A phenylalanine in a helix near the C-terminus was the most distinctive residue of the site on this target, a PqqD family protein from unclassified Acidobacteriota. It lay among leucines and a tryptophan, close to a strongly acidic patch. The binder was a nanobody, numbered here sequentially along its chain and not by an antibody scheme. Every structure and outcome below was computed by a structure prediction model, and none was measured at the bench.

Target sequence: MNVEFPLFVFEKDDRSMLLIERPDRLLYHLETIDIENDEYLFWDSTGAGVSVSVARDAIDQITRCNQSMSLSDAFKAYVQSLGLGVSVDGPPIEVWRRIQSRIPKRKPLWRRLFGR

Starting nanobody: DVQLVESGGGLVQAGGSLRVSCAASGRTDSIRLMGWFRQAPGKEREFVAAIRWYSGITYYADSVKGRFTISRDSAKNTVYLQMNSLKPEDTAVYYCAARVKYYDYYEGERVAENYWGQGTQVTVSS

Here is the predicted structure of the unmutated complex.
């Protein structure tokens, strides 16, 4: 079964999420060492769990897997961390867009890279 | 803790080139991203360039694309900014920055923090 982009990514430590449109954007947003340290959970556009592996500081494999947490539960944790009262029902991309519509204007690249 | 020390700043004529360096020391295995910001007199600090420490992917402000190149030497824990085709408006104090991630055993949580150098002056004369 082929993984279907975009991917939804959940950061375990701060319960934040991001969407990654294409495979070549994975390392634009994520560090290889943090992937190796199991700091993220991934799902594809259908809501299926995804495993991402790293070799030689590059993405190795992107495959479907059984995840410990459902995408719906990840969305719930995310909206809760933002203090939002947003329904997480529906197709993953529609839920994502609904959440993003409640978040303030997009931050400059450097704020996303260096936090805040 | 991570300490950052910039070097290589100076005076250069417009159209010239200059290379600044930033050496990191301390818990350097916690570094995820290093970069450069600059601040001209009377202006807000602005982003210049960054490099992801492990993957090597780079980022540039639009004002410097094609003229500046960020690179790293991981063996020396050092990041470089090669500045070509310099303009008077590039005159600023250039600050090195590092984004660090580590586990805080006392708080029982992962922490992400930024560290800054003291800056190095770059002056571009017309």
């Amino acid at each position: 079964m082929n993984v279907e982009f975009p991917l939804f990514v959940f950061e375990k430590d701060d319960r934040s999420m991001l969407l990654i449109e294409r495979p070549d954007r994975l390392l634009y947003h994520l560090e290889t060492i943090d992937i190796e340290n199991d700091e993220y959970l991934f799902w594809d556009s259908t809501g299926a769990g995804v495993s991402v592996s790293v070799a030689r500081d590059a993405i190795d494999q992107i495959t479907r897997c059984n995840q410990s947490m459902s995408l719906s539960d990840a969305f719930k944790a995310y909206v809760q961390s933002l203090g939002l009262g947003v329904s997480v029902d529906g197709p993953p991309i529609e839920v994502w867009r609904r959440i993003q519509s409640r978040i303030p204007k997009r931050k400059p690249l450097w704020r996303r890279l260096f936090g805040r | 803790d991570v300490q950052l020390v910039e070097s290589g700043g100076g005076l250069v004529q417009a159209g010239g080139s200059l290379r600044v360096s930033c050496a990191a020391s301390g818990r350097t295995d916690s570094i995820r991203l290093m970069g450069w910001f600059r601040q001209a007199p009377g202006k807000e600090r602005e982003f210049v360039a960054a490099i992801r420490w492990y993957s090597g992917i780079t980022y540039y402000a639009d004002s410097v694309k094609g003229r500046f190149t960020i690179s790293r030497d991981s063996a020396k824990n050092t990041v470089y900014l090669q500045m070509n085709s310099l303009k008077p408006e590039d005159t600023a104090v250039y600050y090195c920055a590092a984004r660090v991630k580590y586990y805080d055993y006392y708080e029982g949580e992962r922490v992400a923090e930024n560290y800054w150098g003291q800056g190095t002056q770059v002056t571009v004369s017309s």

In the starting model, the binder's L33, F37, A97, R99 and N114 surrounded the target's F114, while its F47 rested against the target's W110. In CDR2, I57 and Y59 lay along the target's Y28. The binder's R32, R52, K101 and R110 formed salt bridges with the acidic patch. Each variant was built on, and compared with, the best design so far, called the parent sequence.

The first variant swapped S to N at position 55 in CDR2, and predicted affinity decreased. The serine had only grazed the target's L27, whereas the asparagine hydrogen-bonded to its backbone. The contacts did not explain the loss, but they showed that an extra hydrogen bond need not improve a design. The parent sequence was kept.

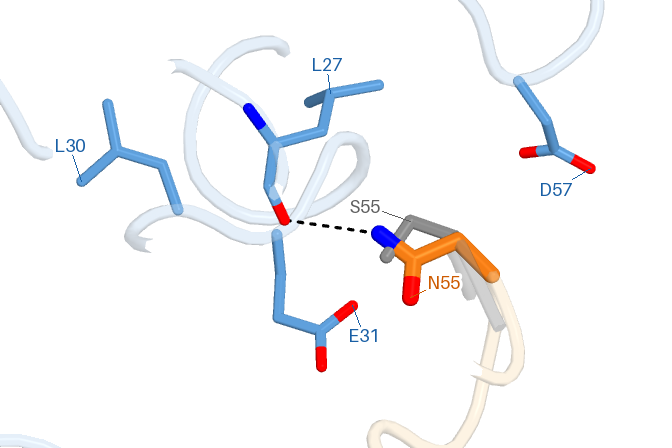
S to N at position 55 near the target's L27, L30, E31 and D57, with the old side chain gray, the new one orange and target residues blue. Only one of the repeated predictions is pictured each time, with dashes for its possible hydrogen bonds; some don't hold up in repeat predictions, and the text doesn't count them.

The next variant combined R to L at position 32 with N to D at position 114, and it underperformed severely in silico. No reliable binding pose emerged. In the parent sequence, R32 had packed against the target's E31, I33 and D34 and formed a salt bridge with D34, which leucine could not do. The binder's N114 had hydrogen-bonded to the backbone of the target's F114, and aspartate lacks asparagine's side-chain donor. Either loss could have been responsible, and both swaps were dropped.

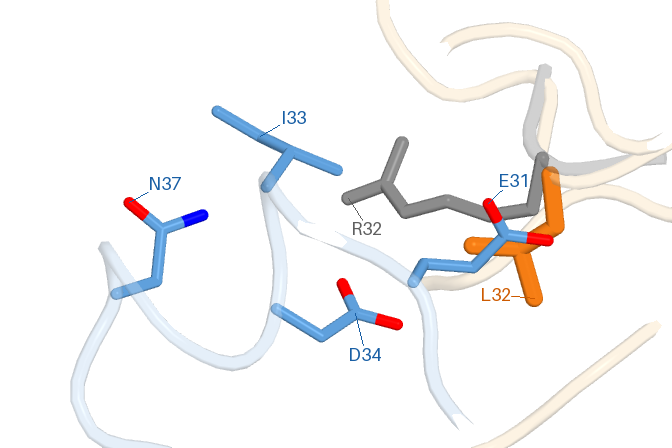
R to L at position 32, laid onto the parent pose beside the target's E31, I33, D34 and N37.

Swapping R to K at position 99 in CDR3 left predicted affinity about level. Lysine packed against the target's F114 as arginine had, and its backbone hydrogen bond went to L113 instead of F114. Both side chains offer a greasy stem and a positive tip, so they seemed interchangeable here. The parent sequence stayed as it was.

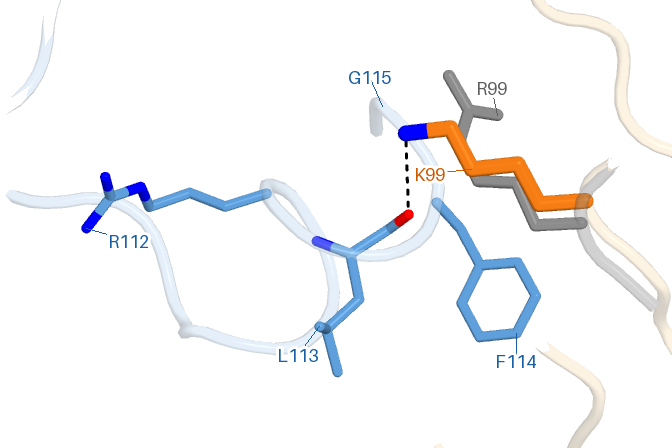
R to K at position 99 with the target's R112, L113, F114 and G115.

Another variant carried I to N at position 57, T to D at position 58 and R to K at position 99. It performed about as well as the parent sequence in silico. The binder's N57 traded packing on the target's L27 and Y28 for a hydrogen bond to the L27 backbone, and position 58 made no lasting contact either way. K99 stayed on the target's F114 and bonded to the backbones of L113 and G115, while the binder's R52 gained packing on L30. Gains and losses may have canceled, and nothing was carried forward.

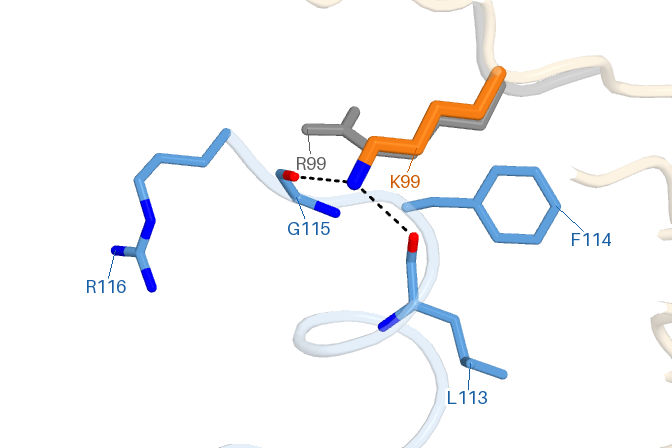
R to K at position 99 beside the target's L113, F114, G115 and R116.

Three swaps then came together: R to H at position 52, Y to I at position 54 and A to S at position 97. Predicted affinity increased, and the pose shifted. R52 had bonded to the backbone of the target's L27, Y28 and H29 and formed a salt bridge with E31, whereas the shorter histidine simply hydrogen-bonded to E31. Position 54 moved from the target's I33 to its D57, and S97 only brushed the F114 that alanine had packed against.

Elsewhere, the binder's R32 exchanged its salt bridge with the target's D34 for bridges with E31 and D57, and added a hydrogen bond to T32. The binder's K101 lost its bridge to E11. Smaller CDR2 side chains may have let the nanobody settle into a better position, though no single swap could be credited. This variant became the parent sequence.

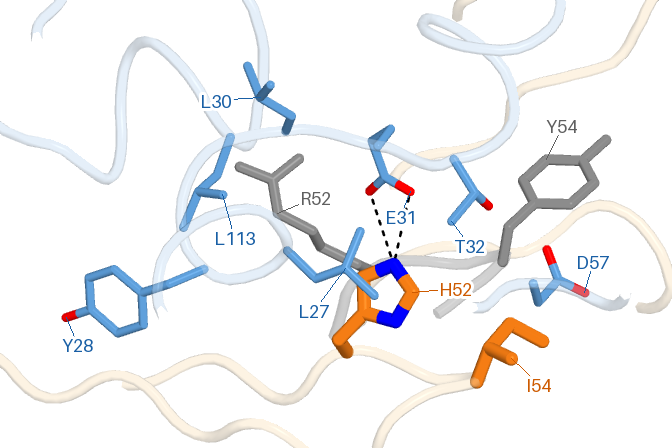
R to H at position 52 and Y to I at position 54 among the target's L27, Y28, L30, E31, T32, D57 and L113.

Tried alone on this background, I to N at position 57 caused a large decrease in predicted affinity. The isoleucine had packed on the target's L27 and Y28, and without it the model could not place the binder confidently. The same swap had been tolerated earlier, with other swaps and with R52 still present. Perhaps the hydrophobic contact mattered more once that arginine's backbone bonds were gone. The isoleucine was retained.

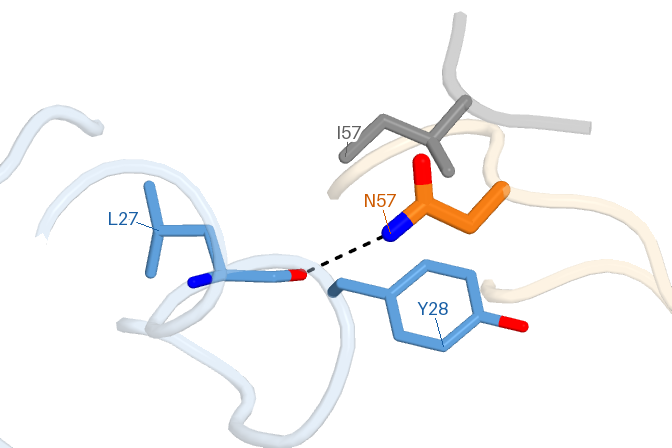
I to N at position 57 with the target's L27 and Y28.

A CDR3 variant joined Y to R at position 103, R to K at position 110 and N to F at position 114. It underperformed by a wide margin in silico and gave no dependable pose. The binder's Y103 had lacked a steady contact, but its R110 had formed salt bridges with the target's D13 and E39, which the shorter lysine might not span. Phenylalanine also could not reproduce asparagine's hydrogen bond to the target's F114 backbone. The causes could not be separated, and all three swaps were discarded.

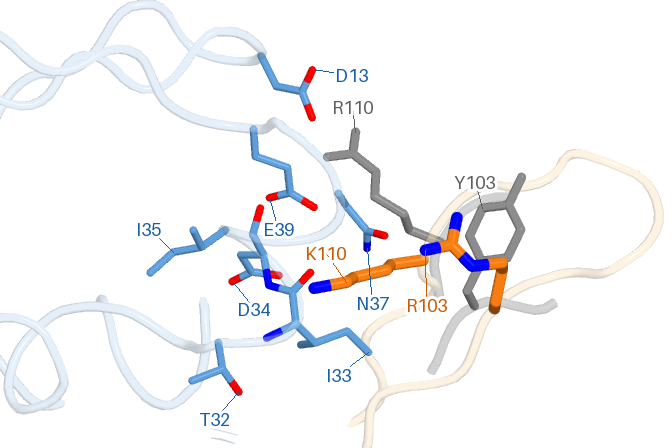
R to K at position 110 and Y to R at position 103, laid onto the parent pose near the target's D13, I33, D34, N37 and E39.

With L to P at position 33 and S to F at position 97, predicted affinity decreased steeply. The binding pose became uncertain. The binder's L33 had packed on the target's L113 and F114, and proline would both shorten that reach and constrain the CDR1 backbone. A phenylalanine at 97 may also have crowded the target's F114. Neither swap was kept.

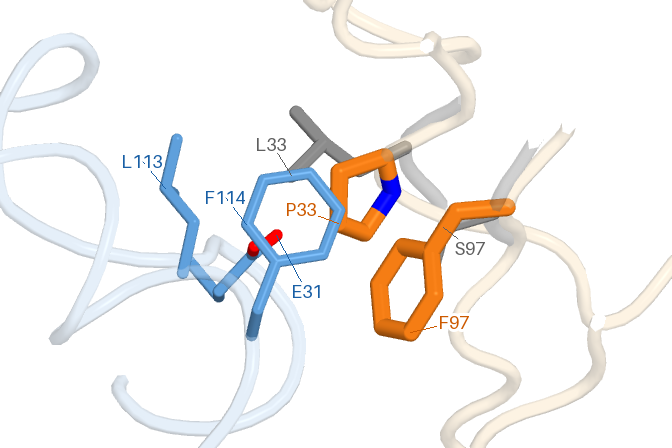
L to P at position 33 and S to F at position 97 with the target's E31, L113 and F114.

The single swap of L to V at position 33 underperformed in silico. Valine still packed on the target's F114 but no longer reached L113. Since it is just as nonpolar in character but a carbon shorter, the result suggested that length mattered here. Leucine stayed.

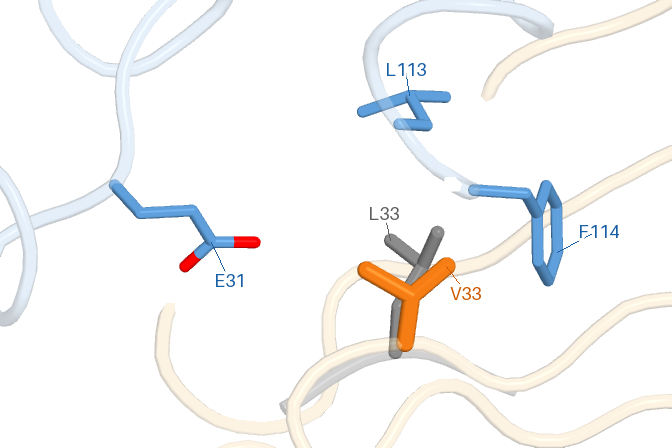
L to V at position 33 with the target's E31, L113 and F114.

S to N at position 55 was tried again on the current parent sequence, and predicted affinity increased. The serine had no consistent contact in this pose, and the asparagine only skimmed the target's L27, too little to explain the gain. The reversal from the earlier result suggested that the swap depended on the reshaped CDR2 or the shifted pose. It entered the parent sequence.

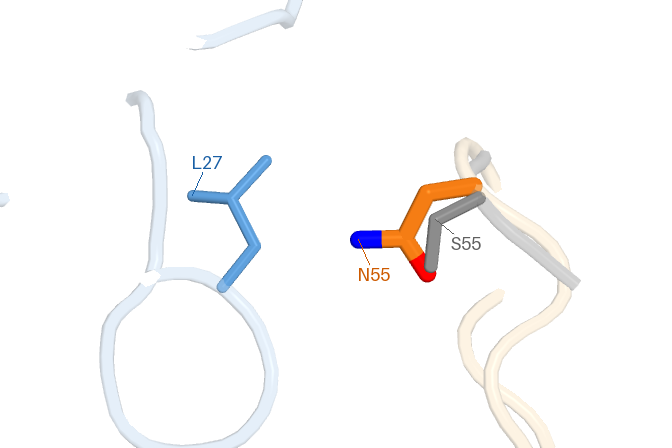
S to N at position 55 beside the target's L27.

Pairing S to Y at position 30 with R to K at position 99 gave a variant that outperformed the parent sequence in silico. Neither residue at 30 held a contact with the target. K99 kept its packing on the target's F114 and bonded to the backbones of L113 and R116 instead of F114. The binder's K101 gained packing and a backbone hydrogen bond with the target's R116, and its Y103 settled on I33, although its R110 stopped packing on N37. Lysine at 99 had been neutral earlier, so the gain could have come from the tyrosine, the new background or the combination. Both swaps were carried forward.

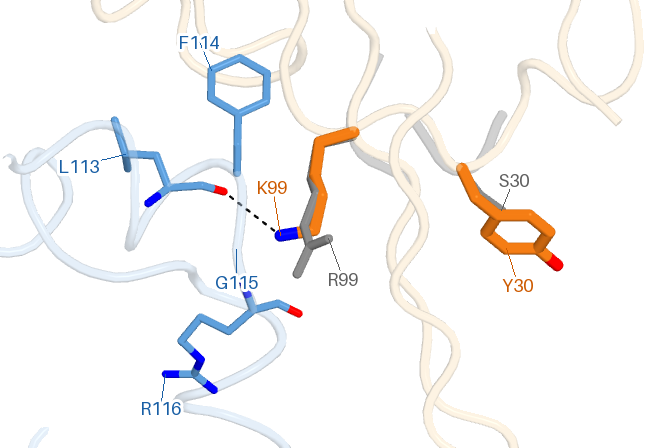
R to K at position 99 and S to Y at position 30, with the target's L113, F114, G115 and R116.

Predicted affinity decreased when S to Y at position 97 was tested. The tyrosine packed on the target's F114, which serine had scarcely reached. More contact was therefore no guarantee, and the large ring may have strained an already well-filled pocket. Serine was retained.

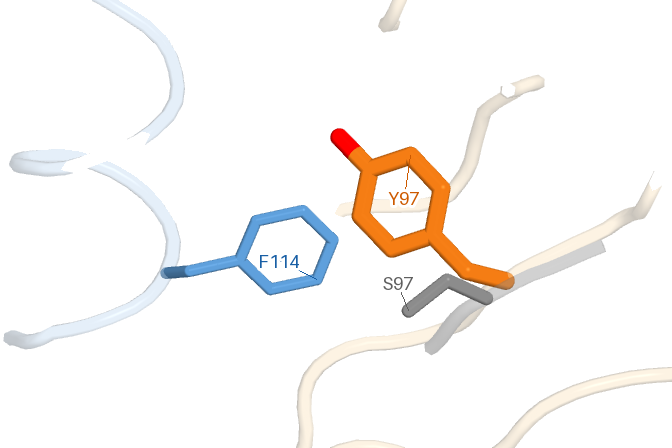
S to Y at position 97 with the target's F114.

The variant with G to S at position 35 and Y to F at position 102 greatly underperformed in silico. It yielded no trustworthy pose, although the binder's G35 had made only marginal contact with the target's F114, and its Y102 with I33. Those contacts explained little. Glycine may have left necessary room for the target's ring, or the tyrosine hydroxyl may have supported CDR3. The parent sequence was unchanged.

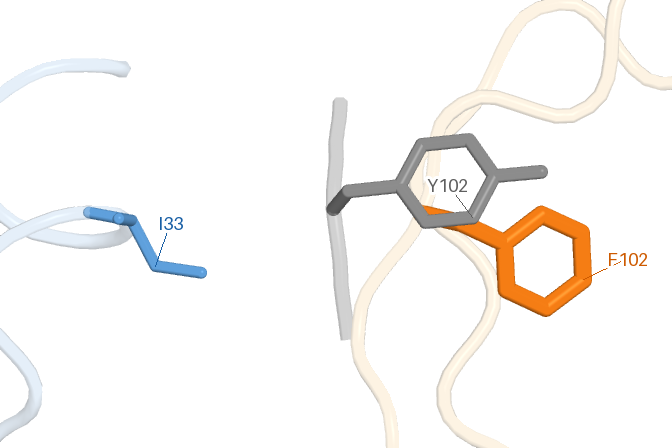
Y to F at position 102, laid onto the parent pose beside the target's I33.

R to L at position 32, G to L at position 35 and N to S at position 55 together produced a large decrease in predicted affinity. The model found no convincing arrangement. The variant removed the arginine that bridged the target's E31 and D57, put bulk beside its F114 and undid the favorable swap at 55. Each was a plausible cause, and none was adopted.

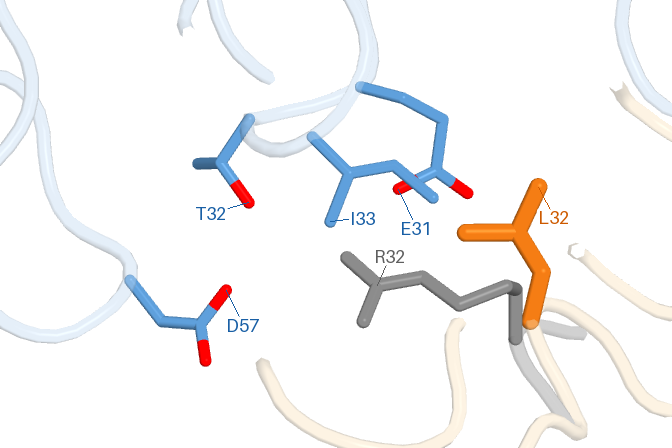
R to L at position 32, laid onto the parent pose with the target's E31, T32, I33 and D57.

A further variant combined Y to K at position 59, Y to F at position 102 and A to V at position 112, and it underperformed heavily in silico. Its placement was unreliable. The binder's Y59 had bonded to the backbone of the target's Y28 and packed on Y28, L109 and L113, a nonpolar surface poorly suited to lysine. The binder's Y102 and A112 had only brushed the target's I33 and R116, respectively. However, the swap at 102 had also appeared in an earlier variant that lost its pose, so position 59 could not take all the blame. The parent sequence was kept.

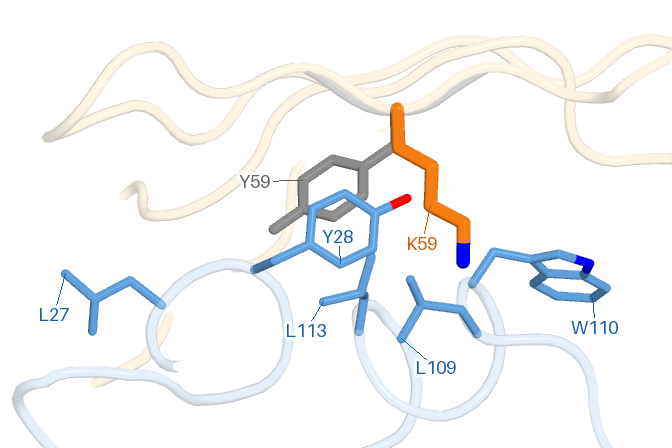
Y to K at position 59, laid onto the parent pose among the target's L27, Y28, L109, W110 and L113.

For S to V at position 97, K to D at position 99 and K to Q at position 101, predicted affinity decreased sharply. No pose was well supported. Aspartate could not replace K99 as a donor to the backbone of the target's L113 and R116. Glutamine removed K101's unfavorable like-charge approach to the target's R116, but also its salt bridge with D34. Valine added bulk beside the target's F114. Lost positive charge was a plausible but unproven cause, and the swaps were rejected.

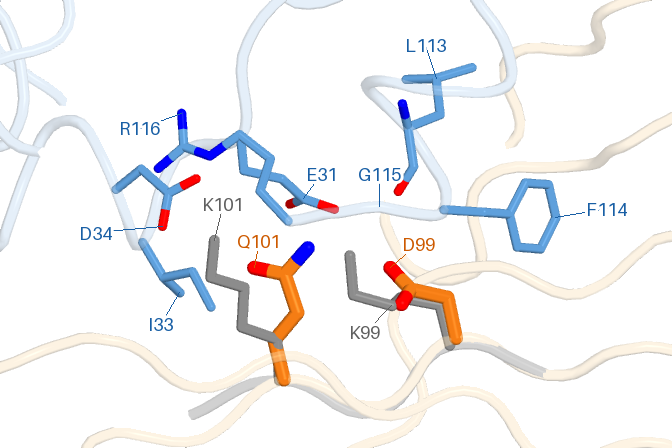
K to D at position 99 and K to Q at position 101, laid onto the parent pose near the target's E31, I33, D34, L113, F114, G115 and R116.

The best design overall carried S to Y at position 30, R to H at 52, Y to I at 54, S to N at 55, A to S at 97 and R to K at 99. It far outperformed the starting nanobody in silico, and its interface was predicted with confidence.

Final nanobody: DVQLVESGGGLVQAGGSLRVSCAASGRTDYIRLMGWFRQAPGKEREFVAAIHWINGITYYADSVKGRFTISRDSAKNTVYLQMNSLKPEDTAVYYCSAKVKYYDYYEGERVAENYWGQGTQVTVSS

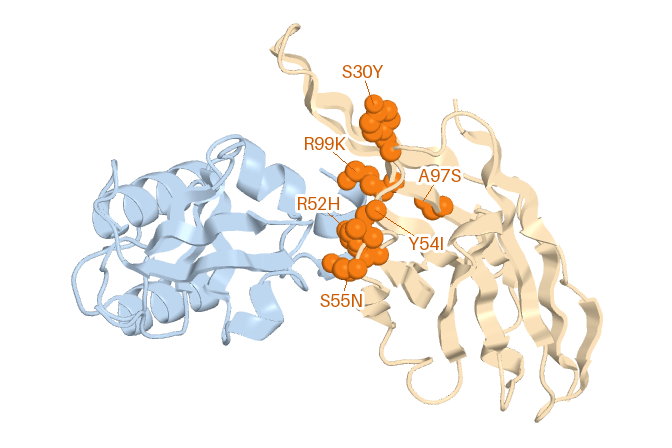
The whole final complex, with the target pale blue, the binder pale orange and side chains that differ from the start as orange spheres.

The predictions favored a binder that enclosed the target's F114 and W110 with nonpolar side chains, supplied by L33, F37, F47 and A50, while leaving room through small residues at 97 and probably 35. Leucine suited position 33 better than valine. The binder's I57 and Y59 covered the target's Y28 and its nonpolar neighbors, and H52, I54 and N55 worked in combination. At the end of the target's helix, the models favored backbone hydrogen bonds from lysine or arginine at 99 and asparagine at 114.

Across the acidic patch they favored positive charge, with the binder's R32 facing E31 and D57, its K101 facing D34 and its R110 facing D13, though these were only ever changed alongside other positions. They argued against bulk at 97, shorter hydrophobic side chains at 33, a polar residue at 57 in the final pose, and combinations that stripped away those charges.